# Designing a minibinder against HypA

The target was the hydrogenase maturation factor HypA from Pseudomonadota.

Target sequence: MHELSVARALLRQVERVARTHGVDAASGVVRRVNLRIGALSGIEPDLLARAFPEVARGSLAQGAVLSIEVVPVRVRCDDCGAESAVAANHLVCPVCASAHTHLVAGDELLLVSLDLEKANDV

Starting binder: MKRIESPNPFFIYIDDDGNRYRFTPISAERIAPGIDYELALEIGFEIEDRLEAEGRREIKSSEFNEMFEEILEELQ

The two are predicted to dock like this:
Amino acid sequence: MHELSVARALLRQVERVARTHGVDAASGVVRRVNLRIGALSGIEPDLLARAFPEVARGSLAQGAVLSIEVVPVRVRCDDCGAESAVAANHLVCPVCASAHTHLVAGDELLLVSLDLEKANDV
Amino acid sequence: MKRIESPNPFFIYIDDDGNRYRFTPISAERIAPGIDYELALEIGFEIEDRLEAEGRREIKSSEFNEMFEEILEELQ
């Protein structure tokens, strides 16, 4: 588990997204980072939320709140074509009981959006 | 307060057999498990940035591996 490593990589992505909208530490501050984290990502949301403040110290994201949506595991069945939500430890199609399934969601780490305040906002 | 949307990178990884999977930065760690996790994740994000800049939404495994090795050399 490398929550500090994930937090550092996340901060870089936050900075990239802010920069593409004309915001850096001199021109604004990030107040909320909205994430989607898959149940099979290997990332623990609580541990990431504890690590991120340390990594973000002194950056435009200092003091930002992480808002994390845990994404359930979804699979597509190769035998019947159904797309279903399944348990992370039981990747079996609930429609036809086939174990021939592929992940379509549940392994992601996505930066969805940022809530920010520009320096000129009151 | 203003909410800005991340350009949500919805990229498709196409393996050697032609199977299509959603690409995420964690996919980079799966491809190169012997590399430092933070470094692999950084490379994964960089690949997303390059694909987005090129207007691409898909990458084949062979090109992913080439891009990964290229970025890895640049960071070392």

All structures and binding effects here were computed, not measured, and could be mistaken.

## S6P + F45A

The binder's Ser6 hydrogen-bonded to the backbone of HypA's Leu111 and Val112, while its Phe45 lay against HypA's Ala9 and Gln13. Predicted binding deteriorated, and the complex could not be placed reliably. Proline lacks the amide hydrogen used in strand pairing and alanine offers little surface, so either could have been responsible.

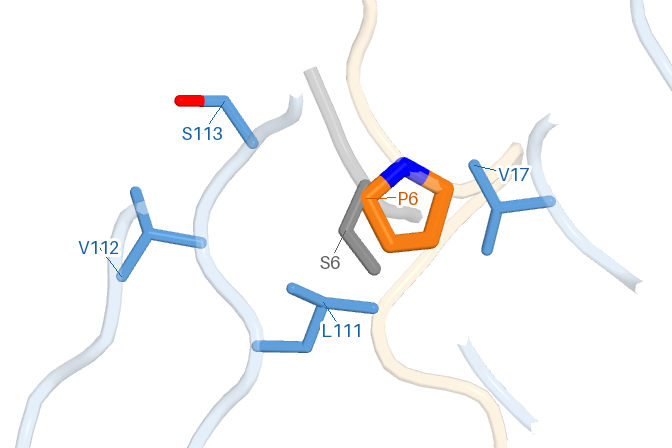
S6P near HypA's Leu111 and Val112, with the old side chain gray, the new one orange and target residues blue. Only one of the repeated predictions is pictured each time, with dashes for its possible hydrogen bonds; only those that persist from model to model count as bonds in the text.

## I26L + E38M

Ile26 touched the target's Ser41, and Glu38 formed a salt bridge with its Arg8. Swapped into the running best, these changes impaired predicted binding and left the pose uncertain. Removing the acid seemed the likelier cause.

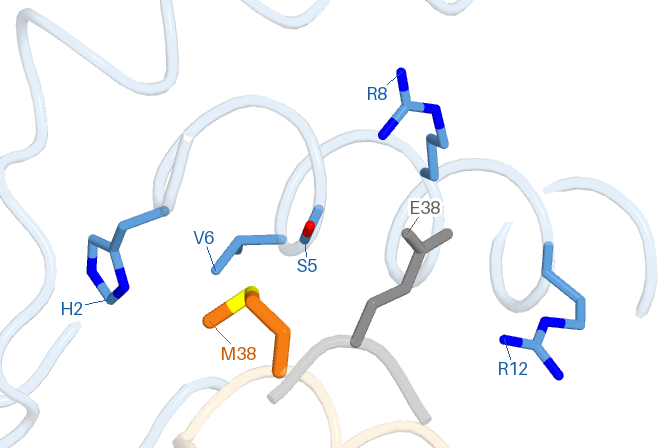
E38M near HypA's Ser5, Arg8 and Arg12.

## P7I + T24K

Two binder loop residues, Pro7 and Thr24, rested on HypA's Val17 and Glu108, respectively. The mutant was predicted to bind less strongly than the running best. With no dependable pose, the contacts offered no explanation.

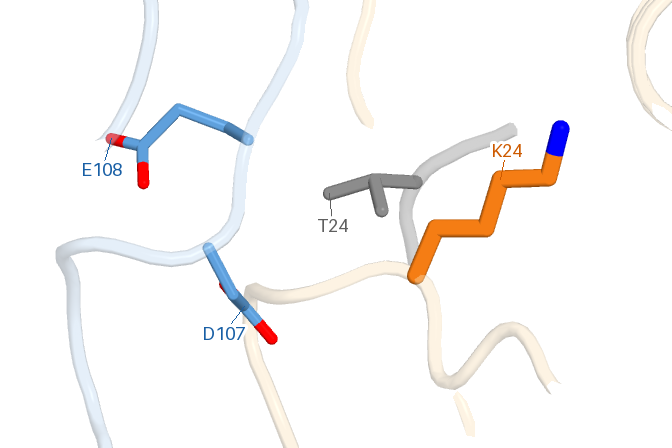
T24K near HypA's Asp107 and Glu108, with the mutant overlaid on the earlier pose.

## K2I + Y37M

Lys2, in the binder's first strand, paired with the backbone of HypA's Leu116 but sat near its Lys118; helical Tyr37 touched HypA's His2 and Val6. The computed verdict was beneficial, and this became the running best. Ile2 kept the pairing and packed against both Leu116 and Lys118, plausibly replacing repulsion with nonpolar contact. Met37 met the target's His2 and Ser5.

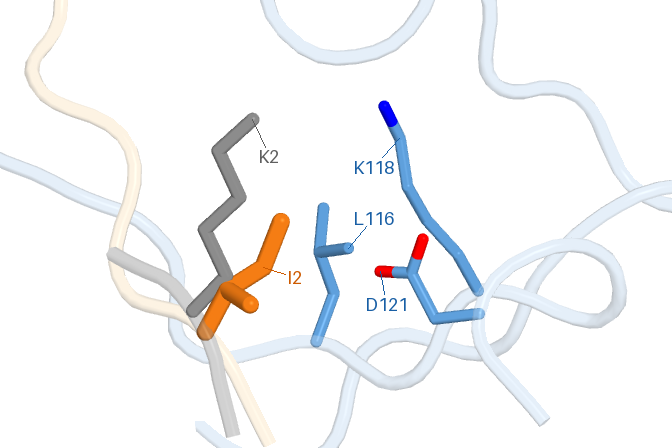
K2I beside HypA's Leu116 and Lys118.

## E42Y + F45A

On the binder's second helix, Glu42 bridged to HypA's Arg12, and Phe45 covered its Ala9, Arg12 and Gln13. Predicted binding deteriorated sharply, with no credible pose. Losing a charge pair and a neighboring ring together probably weakened the helix's grip.

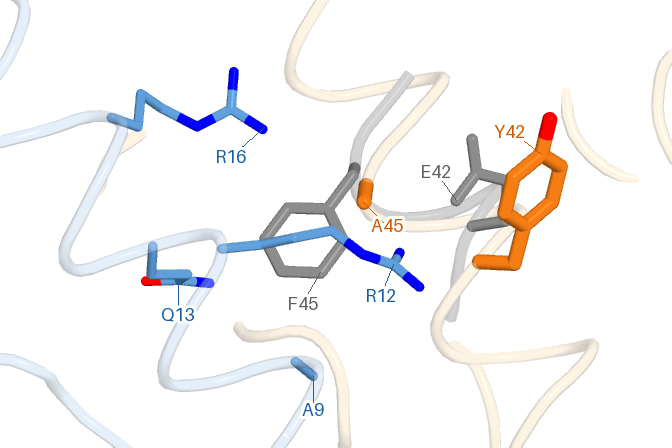
E42Y and F45A near HypA's Ala9, Arg12 and Gln13.

## R3Y + E42Q

Arg3 and Glu42 made salt bridges with the target's Asp115 and Arg12, respectively. The changes severely impaired modelled binding, and no convincing complex emerged. Both replacements could hydrogen-bond, but neither carried the charge these partners seemed to need.

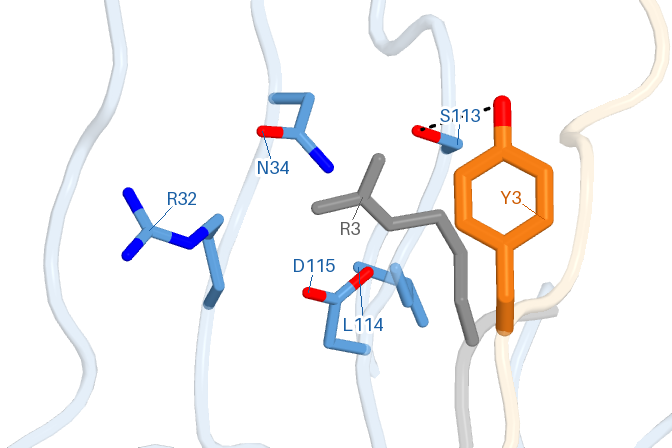
R3Y near HypA's Ser113 and Asp115.

## R22Q + E38V + E42P

Arg22 bonded to HypA's Val104 backbone and Glu108 side chain, while Glu38 and Glu42 paired with its Arg8 and Arg12. The mutant was expected to bind far less strongly, and its placement was unresolved. Three charged partners disappeared at once, and proline may also have distorted the helix.

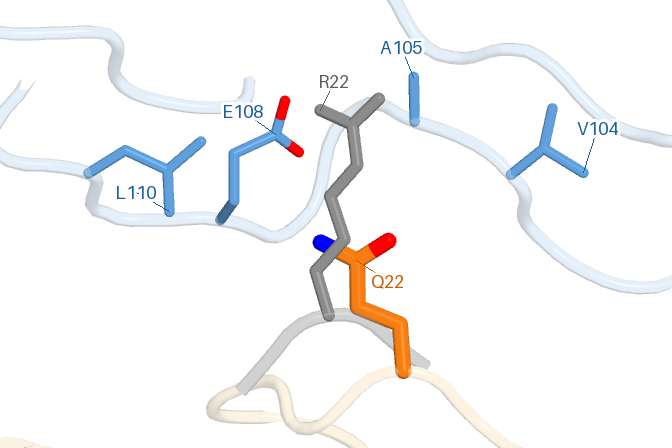
R22Q near HypA's Val104 and Glu108.

## E46Q + E48A

Glu46 had no persistent target contact, whereas Glu48 formed a salt bridge with HypA's Arg16. The prediction was favorable, and both changes were carried forward. Ala48 gave up that contact, Gln46 settled against Arg16, and the binder's Arg22 gained a salt bridge with HypA's Asp107. A small repositioning may have outweighed the lost charge pair.

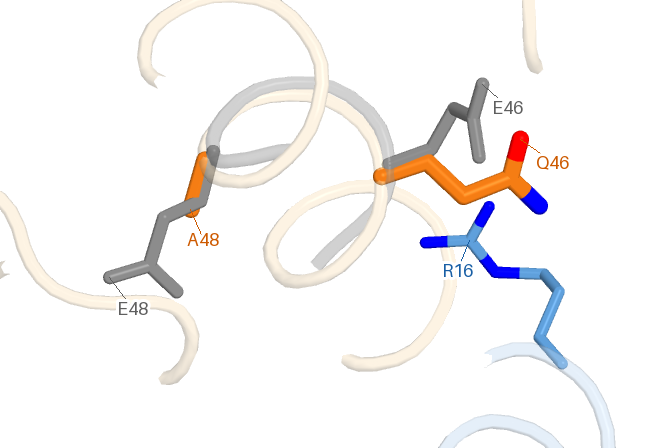
E46Q and E48A around HypA's Arg16, with the old binder overlaid on the new pose.

## E5M + I26N

Glu5 only grazed the target's Val112 and Ser113, and Ile26 leaned on its Ile43. Predicted binding deteriorated. Met5 touched Ser113, while Asn26 left Ile43 and hydrogen-bonded to the backbone of HypA's Asp107 and Leu109. Those bonds perhaps failed to repay the lost hydrophobic packing.

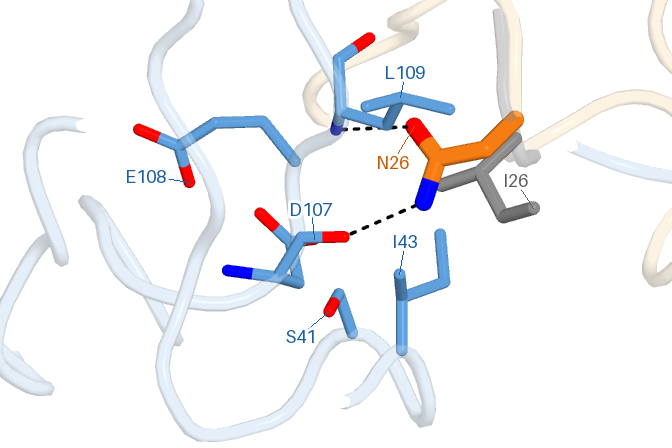
I26N among HypA's Ile43, Asp107 and Leu109.

## R3H + D49Q

Arg3 engaged HypA's Ser113 and Asp115; Asp49 hydrogen-bonded to its Gln13 and bridged to its Arg16. These changes greatly impaired predicted binding. His3 kept a hydrogen bond to Asp115, but Gln49 hardly reached either partner. Neutralizing two salt bridges was the likely cost.

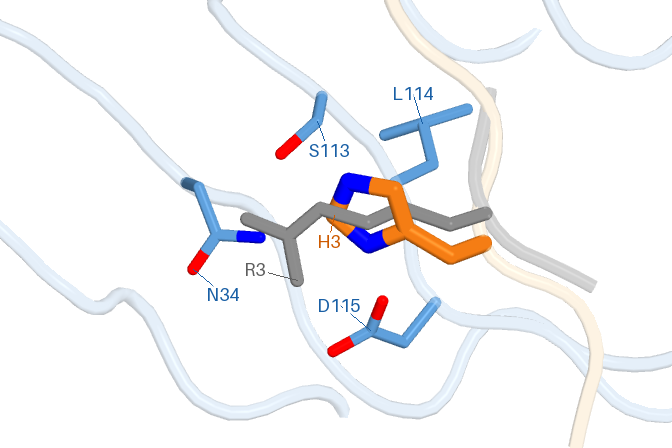
R3H beside HypA's Ser113 and Asp115.

## I2K + S6F

Ile2 packed against the target's Leu116 and Lys118, and Ser6 bonded to its backbone at Leu111 and Val112. The mutant was predicted to bind much less strongly. Lys2 restored the like-charge pairing with Lys118. Phe6 spread across HypA's Val17 and Leu111 through Leu114, but either the renewed repulsion or the ring's bulk may have outweighed that packing.

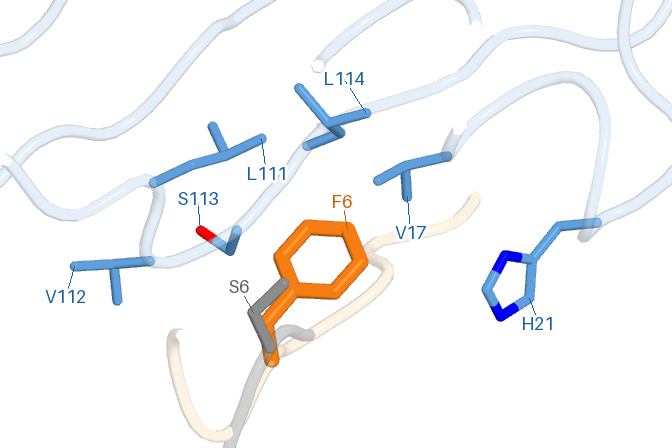
S6F near HypA's Val17 and Leu111 through Leu114.

## P25H + F45V

Pro25 just brushed HypA's Leu109 and Leu110, and Phe45 lay on its Gln13. The computed verdict was strongly detrimental, without a trustworthy pose. Valine is smaller and less suited to helices than phenylalanine, though losing the proline might also have unsettled the binder's first helix.

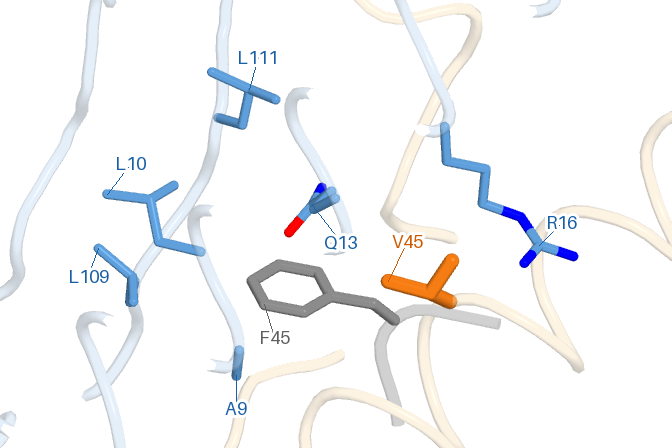
F45V near HypA's Leu10, Gln13 and Leu109.

## R3H + P25F

Arg3 still held the target's Ser113 and Asp115, with Pro25 skimming its Leu109 and Leu110. Predicted binding deteriorated markedly. His3 again offered Asp115 a hydrogen bond in place of a salt bridge, and Phe25 found no lasting contact. The binder's Arg22 also let go of HypA's Val104 and Asp107, suggesting that the disturbance spread.

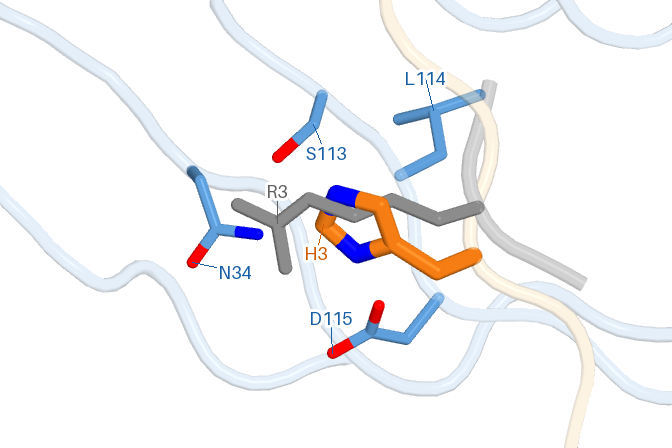
R3H near HypA's Asn34, Ser113 and Asp115.

## S6L + N8Q

Ser6 hydrogen-bonded to HypA's Leu111 and Val112, while Asn8 scarcely reached its Leu110. The changes boosted predicted binding, giving a new running best. Leu6 kept the backbone bond to Val112 and packed against the target's Val17, Leu111 and Val112; the longer Gln8 reached Leu110 and Val112. Together they apparently covered more nonpolar surface while preserving the strand pairing.

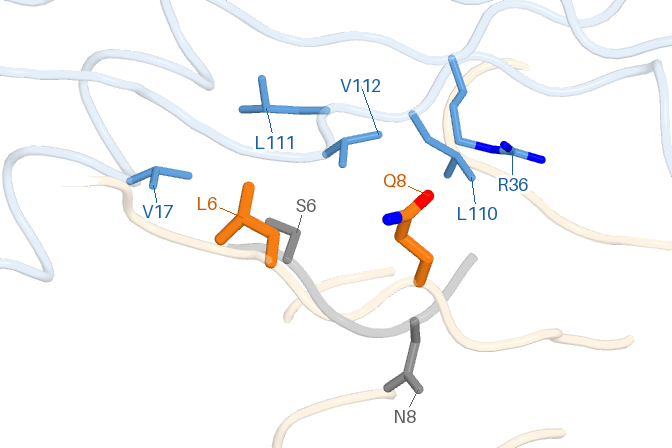
S6L and N8Q beside HypA's Val17, Leu110, Leu111 and Val112.

## E38D + Q46E

Glu38 touched the target's Ser5 and Ala9 and bridged to its Arg8; Gln46 rested on its Arg16. The mutant was expected to bind far less strongly, and no reliable pose was found. Aspartate kept the charge but may have lacked reach, and restoring Glu46 undid part of an earlier favorable pair.

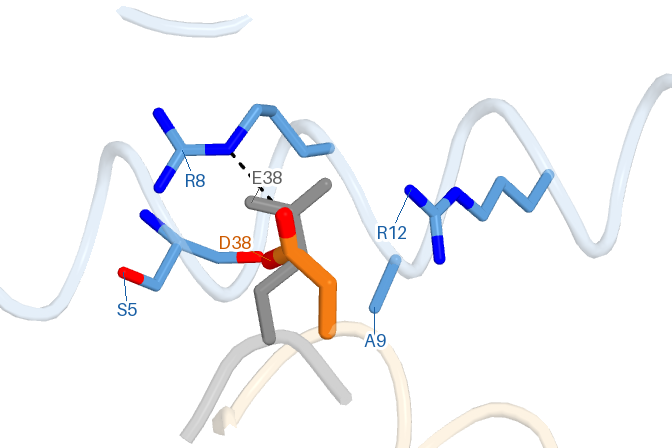
E38D near HypA's Ser5, Arg8 and Arg12.

## I2V + L41G + F45W

Ile2 contacted HypA's Leu116 and Lys118, Leu41 its Val6, Ala9 and Leu109, and Phe45 its Gln13 and Leu109. The prediction was heavily unfavorable, with the complex poorly defined. Glycine probably left a cavity and loosened the helix, although the smaller valine or bulkier tryptophan could have contributed.

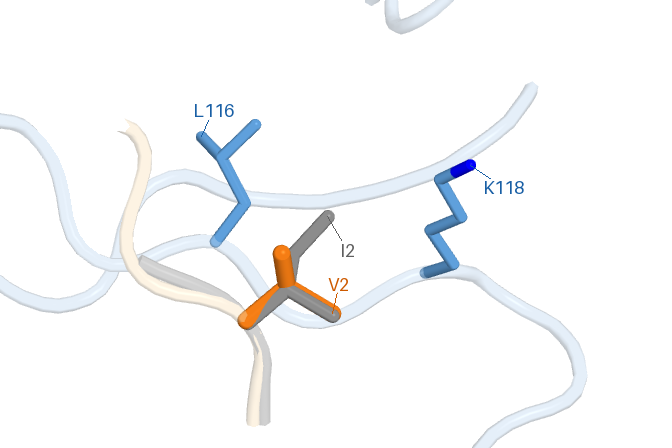
I2V beside HypA's Leu116 and Lys118.

## Q8W + P25K

Gln8 packed against the target's Leu110 and Val112, and Pro25 lightly touched its Leu109 and Leu110. Modelled binding deteriorated steeply. Trp8 made no stable contact, and Lys25 remained peripheral. The binder's Arg22 lost HypA's Asp107 and sat near its Arg36, so lost packing and poorer charge matching may both have mattered.

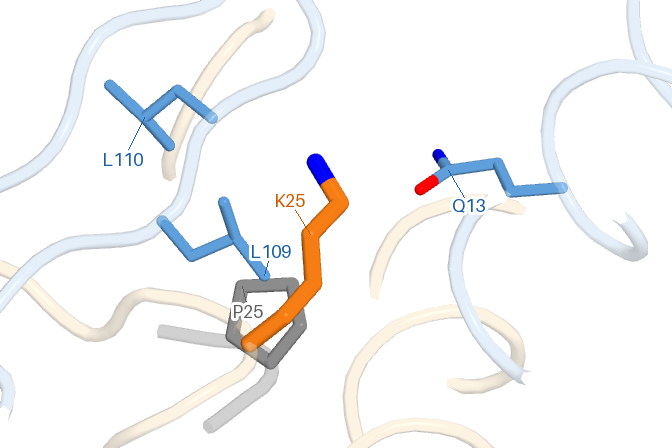
P25K near HypA's Gln13, Leu109 and Leu110.

## T24N + I26L + K60T

Thr24 touched HypA's Glu108 and Ile26 its Ile43, while Lys60 had no regular contact. The changes boosted predicted binding and were kept. Asn24 added a hydrogen bond to the target's Leu109 backbone, and Leu26 packed against its Ser41, Ile43 and Leu109, plausibly anchoring this region better. Thr60 stayed off the interface. Leu26's presence here suggested that E38M had caused the earlier pair's loss.

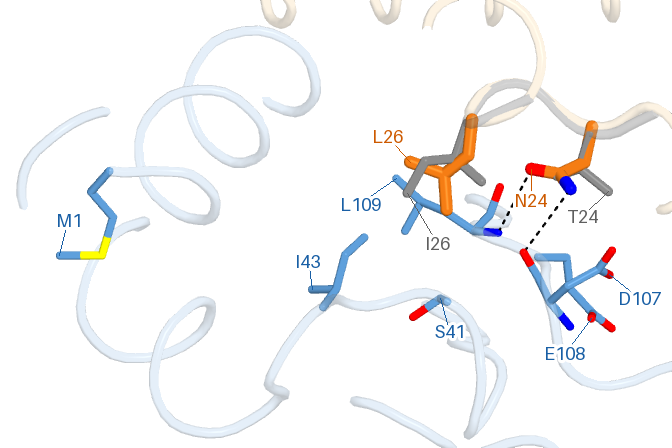
T24N and I26L among HypA's Ser41, Ile43, Glu108 and Leu109.

## R3F + E38D

Arg3 bridged to HypA's Asp115, and Glu38 now reached both its Arg8 and Arg12. The mutant was predicted to bind much less strongly than the running best. Phe3 retained only packing on the target's Ser113; Asp38 kept Arg8 and hydrogen-bonded to the target's Ser5, but missed Arg12. The two lost salt bridges probably accounted for much of the drop.

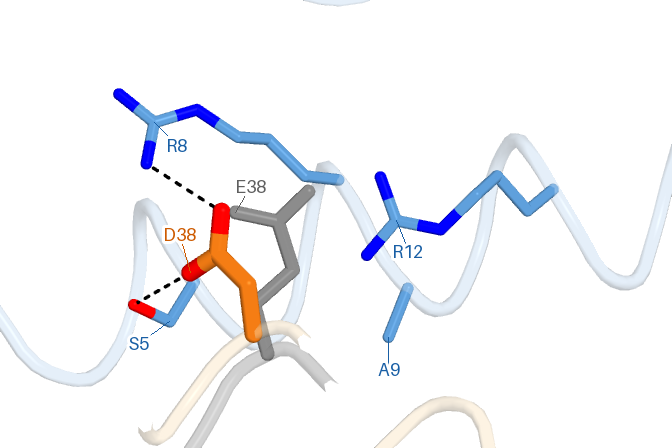
E38D beside HypA's Ser5, Arg8 and Arg12.

## The overall best design

The best design carried K2I + S6L + N8Q + T24N + I26L + Y37M + E46Q + E48A + K60T. Its predicted binding was far better than the starting binder's, and its interface was modelled with confidence.

Final binder: MIRIELPQPFFIYIDDDGNRYRFNPLSAERIAPGIDMELALEIGFQIADRLEAEGRREITSSEFNEMFEEILEELQ

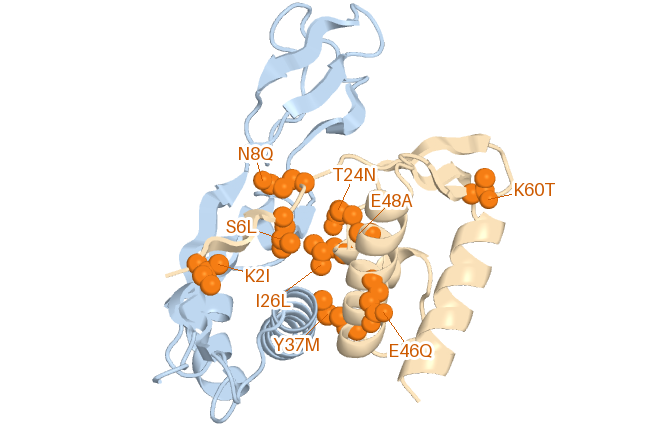
The final complex, with HypA pale blue, the binder pale orange and the changed side chains as orange spheres.

## What HypA wants from a binder

Every mutant combined changes, so preferences at single positions remained inferences. The predictions favored a binder strand paired with HypA's Val112, Leu114 and Leu116, carrying aliphatic side chains at binder positions 2, 4 and 6 and an arginine at 3 for HypA's Asp115. Gln8 extended the packing. Around the target's Val104 through Leu109, they favored the binder's Arg22 for the acidic residues, Asn24 for the backbone and Leu26 for hydrophobic contact.

Against HypA's first helix, they favored the binder's Glu38, Glu42 and Asp49 facing the target's Arg8, Arg12 and Arg16. The binder's Leu41 and Phe45 supplied nonpolar packing, with Met37 and neutral Gln46 alongside.

They argued against removing the charge at binder positions 3, 38, 42 or 49, shortening Glu38, or placing lysine at 2 beside HypA's Lys118. Mutants that replaced the binder's Pro25 or Phe45, put an aromatic ring at 6 or 8, or introduced proline or glycine into the contacting strand or helix also fared worse in the predictions.